Side-chain changes in a minibinder against a bacterial HicB family antitoxin

The target was a HicB family antitoxin from a bacterial type II toxin-antitoxin system.

Target sequence: MILDIIVKKTDDGFTAEIPSLKGCESWAHDEETVLDKILEIASFYLKIDTLKKLKLDKARVSKNKSVYKLVVEKEFL

Starting binder sequence: QQQQQQQQQQQLQQLIKKAEAALAAMIEAKEEAAKTGDTGKETREKIYKLLEEVLKILREIRKVREELA

A model of the two together, with the target as the first chain:
């Protein structure tokens, strides 16, 4: 399963959101922290007990916007 | 010892319900802002405070899960 994370630079920091997960967004002063926060929230939405099952791929970068792909590994059993 | 694990599992369930309620409150605040077109600074700060409450609870859940492991 692959979800989009949209990171935007703002006047006082960064916002992150996952549009496919209603209300899943975060804010922080730096990009690494906002990504950490959005992963914590996403793991709760997805009912995943460890962040190790989540992987990020940086897919698109512009001046004030970065798009990451959140890769969620699933086991078939 | 089993009594301690049972109390920690009850604490975990209470924290999960608290996180669900906090997240629902944040979502409702965002939906109300969108419905009224309110993009003001005060509304954004309210939503950010609700977000920080969600994160605080999620970190408590992680701590309890580590103690049970």
């Amino acid at each position: 399963m692959i979800l989009d994370i949209i990171v935007k630079k703002t006047d006082d920091g960064f916002t992150a959101e996952i549009p496919s997960l209603k209300g899943c967004e975060s804010w922080a002063h730096d990009e690494e922290t906002v990504l950490d926060k959005i992963l914590e929230i996403a793991s709760f939405y997805l009912k995943i007990d460890t962040l190790k099952k989540l992987k990020l791929d940086k897919a698109r970068v512009s001046k004030n916007k970065s798009v990451y792909k959140l890769v969620v590994e699933k086991e078939f059993l | 010892q089993q009594q301690q694990q049972q109390q920690q599992q009850q604490q975990l369930q209470q924290l999960i319900k608290k996180a669900e309620a906090a997240l629902a409150a944040m979502i409702e605040a965002k939906e109300e802002a969108a419905k009224t077109g309110d993009t003001g600074k005060e509304t954004r700060e309210k939503i950010y405070k609700l977000l920080e409450e969600v994160l605080k609870i999620l970190r408590e859940i992680r701590k309890v899960r580590e103690e049970l492991a």

All structures and effects on binding described here were computed, and none was measured in an experiment.

Variant 1. Histidine in place of Met26, arginine in place of Lys35 and histidine in place of Tyr48 together seemed to help predicted binding relative to the starting binder. In the binder's first helix, Met26 had only grazed target Gly23, whereas His26 lay against target Glu25 and formed a hydrogen bond with it. In the second helix, His48 rested on target Trp27, as the tyrosine had. Neither residue at position 35 made steady contact with the target. The gain could not be assigned to any single change. All three were carried forward, and this variant became the reference, the best design so far.

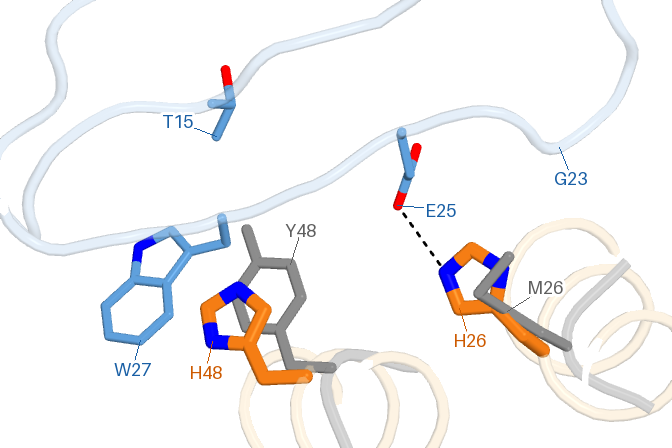
Histidines in place of binder Met26 and Tyr48 near target Gly23, Glu25 and Trp27, with old side chains in gray, new ones in orange and target residues in blue. These views use one predicted model apiece and draw its polar contacts as dashes; the text goes by what most predictions agree on, which may be fewer bonds.

Variant 2. With glutamine in place of Glu52, the target was predicted to be held far more weakly. Glu52, in the second helix, had formed a salt bridge with Lys37 on a target helix, and the glutamine hardly reached that lysine. Binder Ile16 also lost contact with target Phe44, and binder Leu55 with target Glu40. Because glutamine is close to glutamate in size but neutral, the loss pointed to a need for negative charge here. Glu52 was kept.

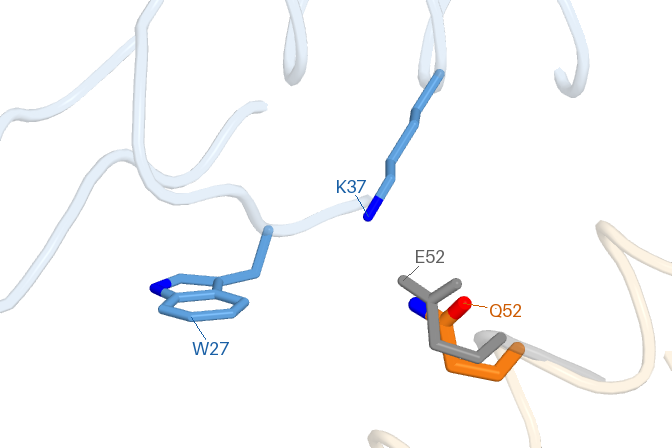
Glutamine in place of binder Glu52, with target Trp27 and Lys37.

Variant 3. Tyrosine in place of Leu51 was expected to lower affinity for the target sharply. Leu51, in the second helix, had fitted against Glu25 and Ser26 on a target strand and Ile41 on a target helix. The variant could not be placed on the target with confidence, so its contacts were unknown. A large, rigid ring may have had no room between strand and helix. The reference was unchanged.

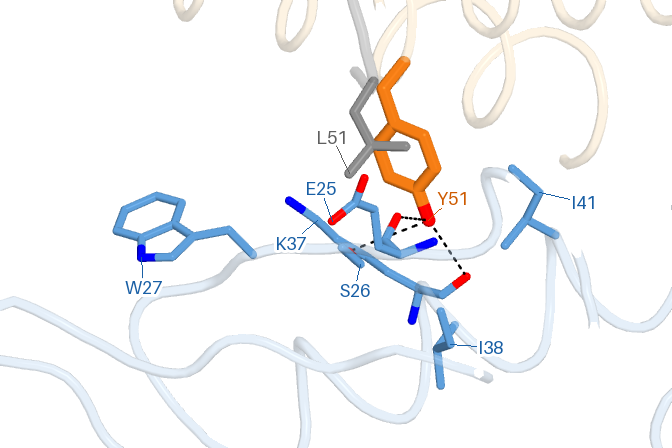
Tyrosine in place of binder Leu51, with target Glu25, Ser26, Trp27 and Ile41.

Variant 4. Valine in place of Leu58 likely made the binder tighter than the reference, according to the prediction. The leucine, in the second helix, had touched target Ile41 and Phe44, and the shorter valine touched only Phe44. Elsewhere, binder Arg44 and His48 gained contact with Asp12 in a target loop, and binder His26 with target Gly23. Binder Glu20 and Leu55 drew away from target Phe44 and Ile41, respectively. A smaller nonpolar side chain may have let the binder settle closer to the target's loops. This variant became the reference.

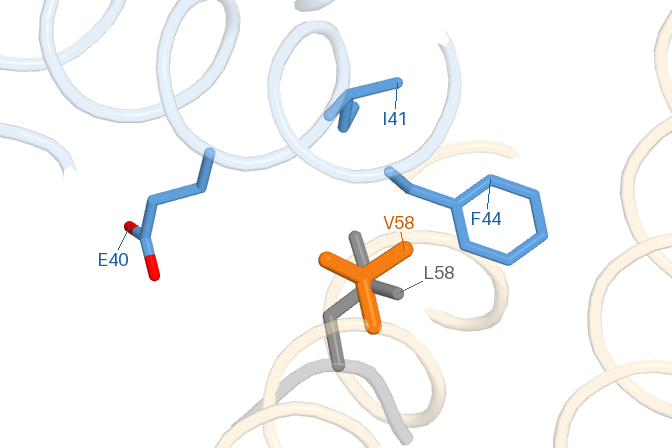
Valine in place of binder Leu58, with target Glu40, Ile41 and Phe44.

Variant 5. Tyrosine was put in place of Arg65, and computed affinity for the target stayed about the same. The arginine, near the end of the second helix, had made no lasting contact with the target. The tyrosine reached target Asp49, while binder Val54 lost touch with target Ile41. The added contact at the edge of the site brought no net benefit, and the change was not adopted.

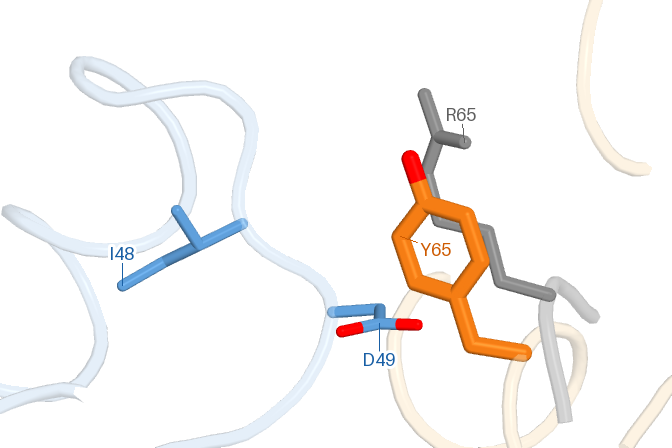
Tyrosine in place of binder Arg65, with target Ile48 and Asp49.

Variant 6. Tyrosine in place of Val58 appeared, in the model, to render the binder far less able to bind the target. Valine had sat against target Phe44, but with tyrosine no reliable bound arrangement emerged. Valine, leucine and tyrosine thus fared progressively worse as they grew larger, suggesting that space beside the target helix was limited. Val58 was retained.

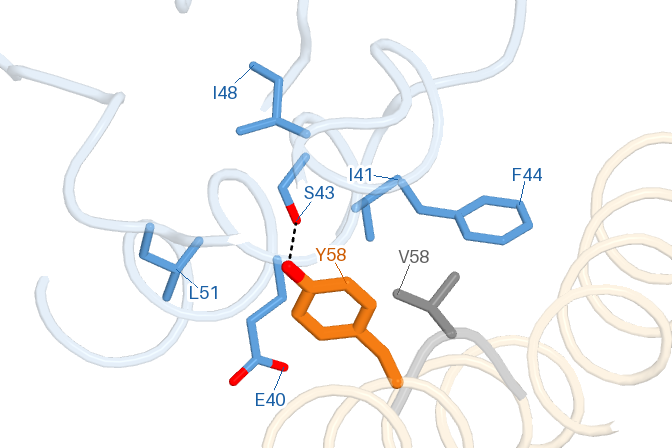
Tyrosine in place of binder Val58, with target Glu40, Ile41 and Phe44.

Variant 7. Lysine in place of Leu51 seemed to hurt predicted binding. The lysine kept the leucine's contacts with target Glu25 and Ser26 and added a salt bridge to Glu25. However, binder Arg44 lost its contact and salt bridge with target Asp12, and binder Leu23 left target Phe44. New contacts of binder Leu23, Leu55 and Arg62 with target Gly23, Ile41 and Leu51, respectively, evidently did not compensate. Taken with variant 3, this suggested that the position suited a moderately sized nonpolar side chain better than a ring or a charge. The binder kept its leucine.

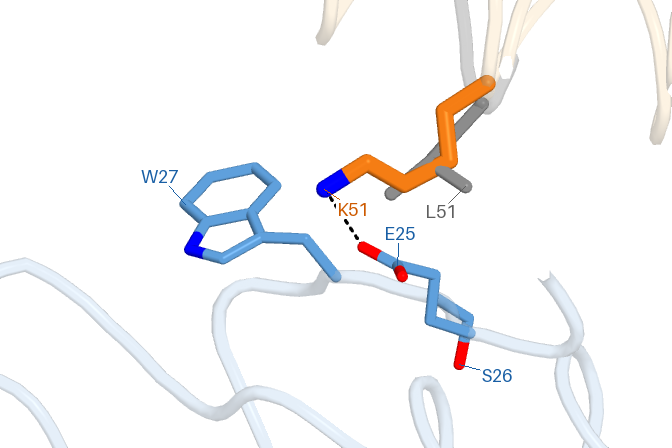
Lysine in place of binder Leu51, with target Glu25, Ser26 and Trp27.

Variant 8. With alanine in place of Glu28, the target was predicted to be held about as tightly as before. Neither side chain at this first-helix position engaged the target consistently, which probably explained why the charge could be spared. The change was not carried forward.

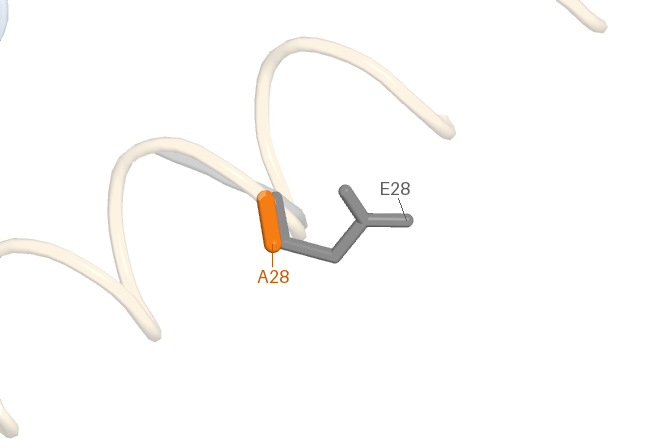
Alanine in place of binder Glu28, with no target residue near enough to be drawn.

Variant 9. Lysine in place of Leu23, asparagine in place of Lys30 and valine in place of Arg44 were together expected to lower affinity. In the first helix, Leu23 had lain against the aromatic target residues Phe44 and Tyr45, and the lysine retained only Tyr45. Asn30 offered target Glu25 a hydrogen bond where Lys30 had made a salt bridge. In the second helix, Val44 lacked the arginine's charge and reach and no longer met target Asp12. Binder His48 and Val54 also lost contacts, while binder Glu20, Val58 and Arg65 gained some. Each change gave up a plausible source of attraction, so their shares of the loss could not be separated. None was kept.

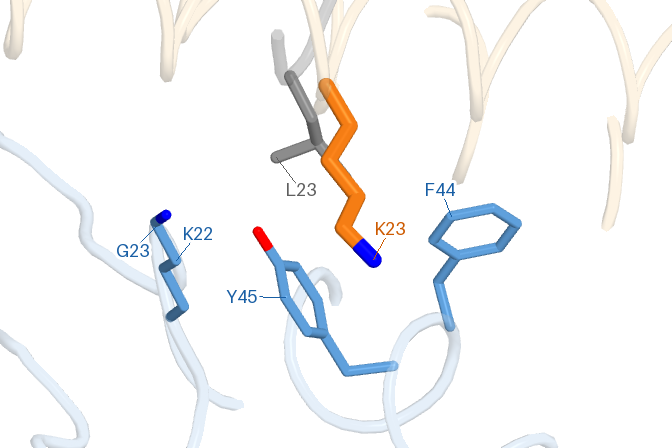
Lysine in place of binder Leu23, with target Lys22, Gly23, Phe44 and Tyr45.

Variant 10. Tryptophan in place of His48, tyrosine in place of Glu52 and isoleucine in place of Leu55 likely made the binder much looser than the reference, by the same prediction. All three lay in the second helix. Trp48 stayed on target Trp27 but exchanged target Asp12 for Ser26, and Ile55 stayed on target Lys37 but exchanged target Glu40 for Ile41. Tyr52 made no steady contact, so the salt bridge to target Lys37 disappeared. Among other shifts, binder Arg44 parted from target Asp12. Given variant 2, removing Glu52 might have sufficed to cause the drop, although the other changes could have contributed. The reference stood.

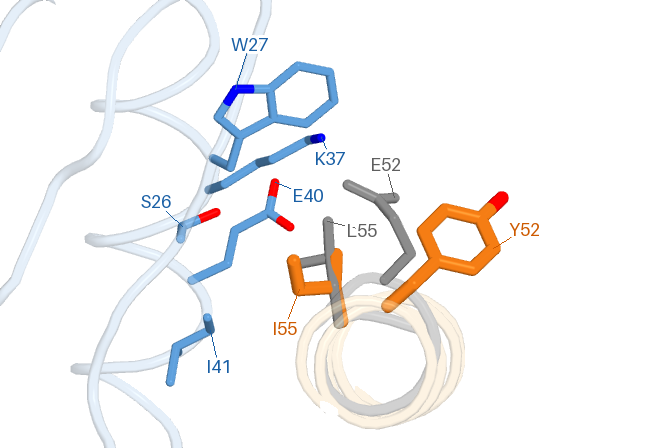
Isoleucine in place of binder Leu55 and tyrosine in place of binder Glu52, with target Lys37, Glu40 and Ile41.

Variant 11. Glycine was put in place of Arg44, and computed affinity for the target worsened. With no side chain at this position, the binder lost the arginine's contact and salt bridge with target Asp12, and binder His48 also separated from that aspartate. Glycine can destabilize a helix as well, but the valine in variant 9 had forfeited the same contacts, which supported a role for a long, positive side chain. Arg44 was kept.

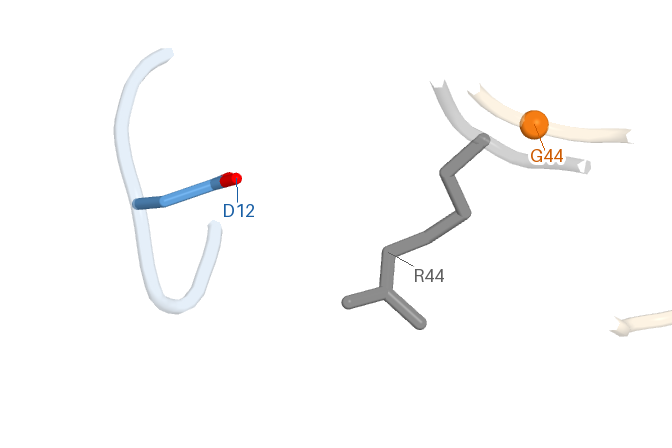
Glycine in place of binder Arg44, with target Asp12.

Variant 12. Serine in place of His26 appeared to leave the modelled binder about equally able to bind the target. The histidine had touched target Gly23 and Glu25, whereas the short serine held neither, and binder Val54 lost contact with target Ile41. The histidine's contacts therefore seemed dispensable, a caution against crediting it with the gain in variant 1. His26 remained in the reference.

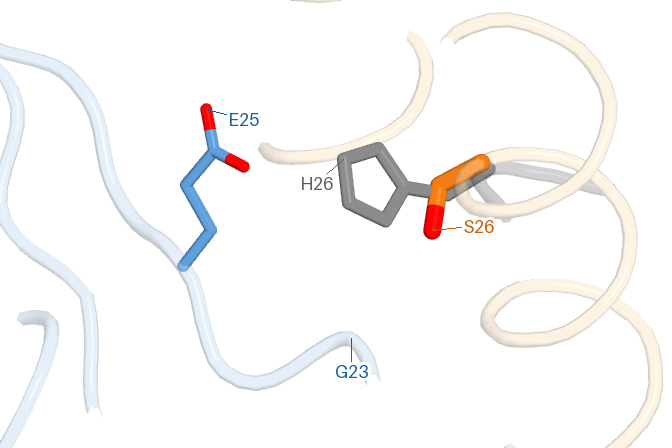
Serine in place of binder His26, with target Gly23 and Glu25.

Variant 13. Glutamine in place of Glu31 seemed not to matter for predicted binding. Glu31, in the first helix, had formed a salt bridge with target Lys22, which the glutamine only brushed. The same exchange had been very costly at binder position 52, so salt bridges were not of equal value. Lys22 lay in a loop, where mobility or exposure to water may have made the pairing worth less. The change was not adopted.

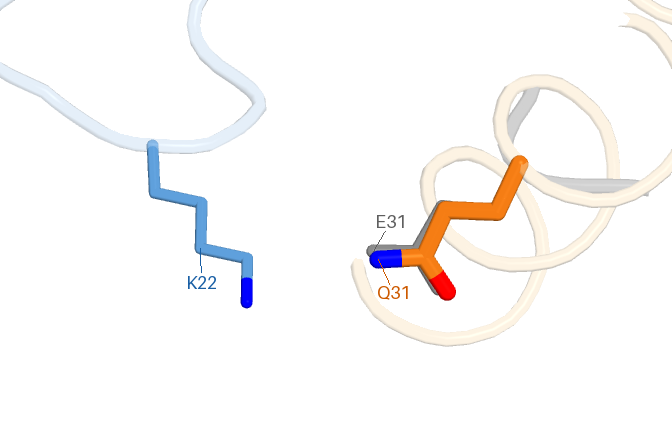
Glutamine in place of binder Glu31, with target Lys22.

Variant 14. With isoleucine in place of Leu23, the target was predicted to be held more tightly. Both side chains lay against target Phe44 and Tyr45, so the immediate partners did not explain the gain. However, binder His26 acquired a hydrogen bond to the backbone of target Gly23, and binder Leu55 regained contact with target Ile41. Isoleucine is as nonpolar as leucine but branches nearer the backbone, and this shape may have seated both helices better. This variant became the reference.

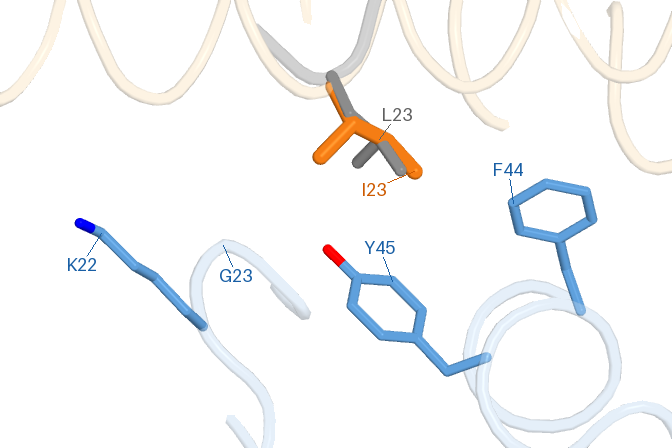
Isoleucine in place of binder Leu23, with target Gly23, Phe44 and Tyr45.

Variant 15. Asparagine in place of His48 was expected to lower affinity for the target. Histidine had spanned target Asp12 and Trp27, whereas asparagine reached only Trp27, and binder Arg44 also lay less closely against Asp12. The larger tryptophan in variant 10 had missed Asp12 too, so a compact polar ring may have been the best fit between these target residues. His48 was retained.

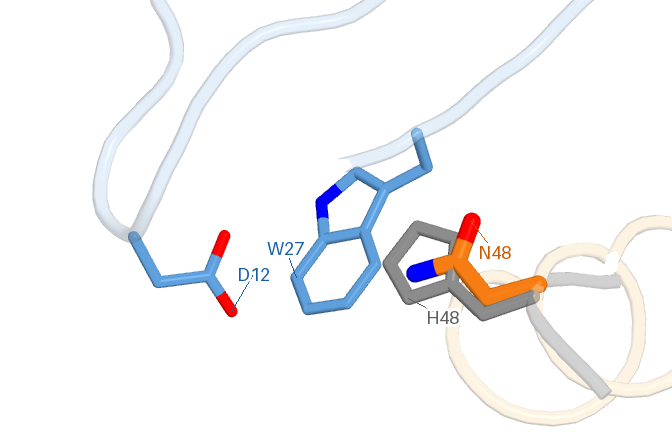
Asparagine in place of binder His48, with target Asp12 and Trp27.

Variant 16. Arginine in place of Gln4 likely made the binder neither tighter nor looser than the reference, according to the prediction. The position lay near the start of the first helix, and neither residue made steady contact with the target, so the added charge had no evident partner. The change was not kept.

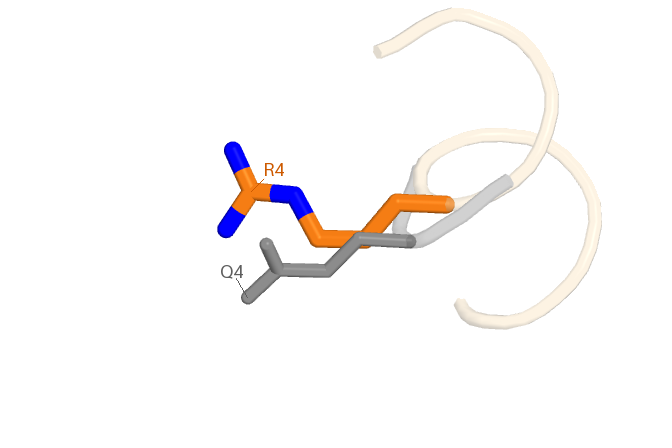
Arginine in place of binder Gln4, with no target residue near enough to be drawn.

The best design was variant 14, which differed from the start by Ile23, His26, Arg35, His48 and Val58. It was predicted to bind far better than the starting binder, and its interface was modelled with confidence.

Final binder sequence: QQQQQQQQQQQLQQLIKKAEAAIAAHIEAKEEAARTGDTGKETREKIHKLLEEVLKIVREIRKVREELA

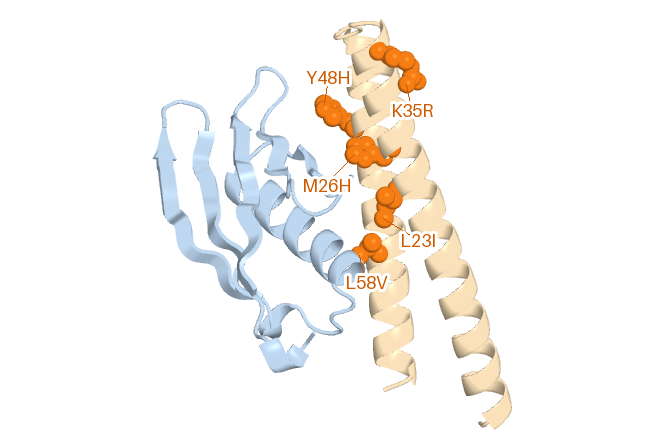
The final complex, with the target in pale blue, the binder in pale orange and side chains that differ from the start as orange spheres.

Against this target, the predictions favored nonpolar side chains of modest size at the center of the interface. These were isoleucine at binder position 23 against target Phe44 and Tyr45, valine at 58 against target Phe44, and leucine at 51 against the target strand. Binder Ile16, Ala19, Ile27, Val54, Leu55 and Ile61 extended this surface, though none was changed on its own.

Around that center, the predictions favored glutamate at binder position 52 for target Lys37, and arginine at 44 and histidine at 48 for target Asp12, with the histidine also meeting target Trp27. Binder Lys30 paired with target Glu25, and binder Arg59 and Arg62 with target Glu40, but their individual worth was not established. Binder positions 4, 26, 28, 31 and 65 tolerated the changes tried. The predictions argued most strongly against tyrosine at 51 or 58 and against removing the charge at 52, and also against lysine at 51 and changes that loosened the hold on target Asp12.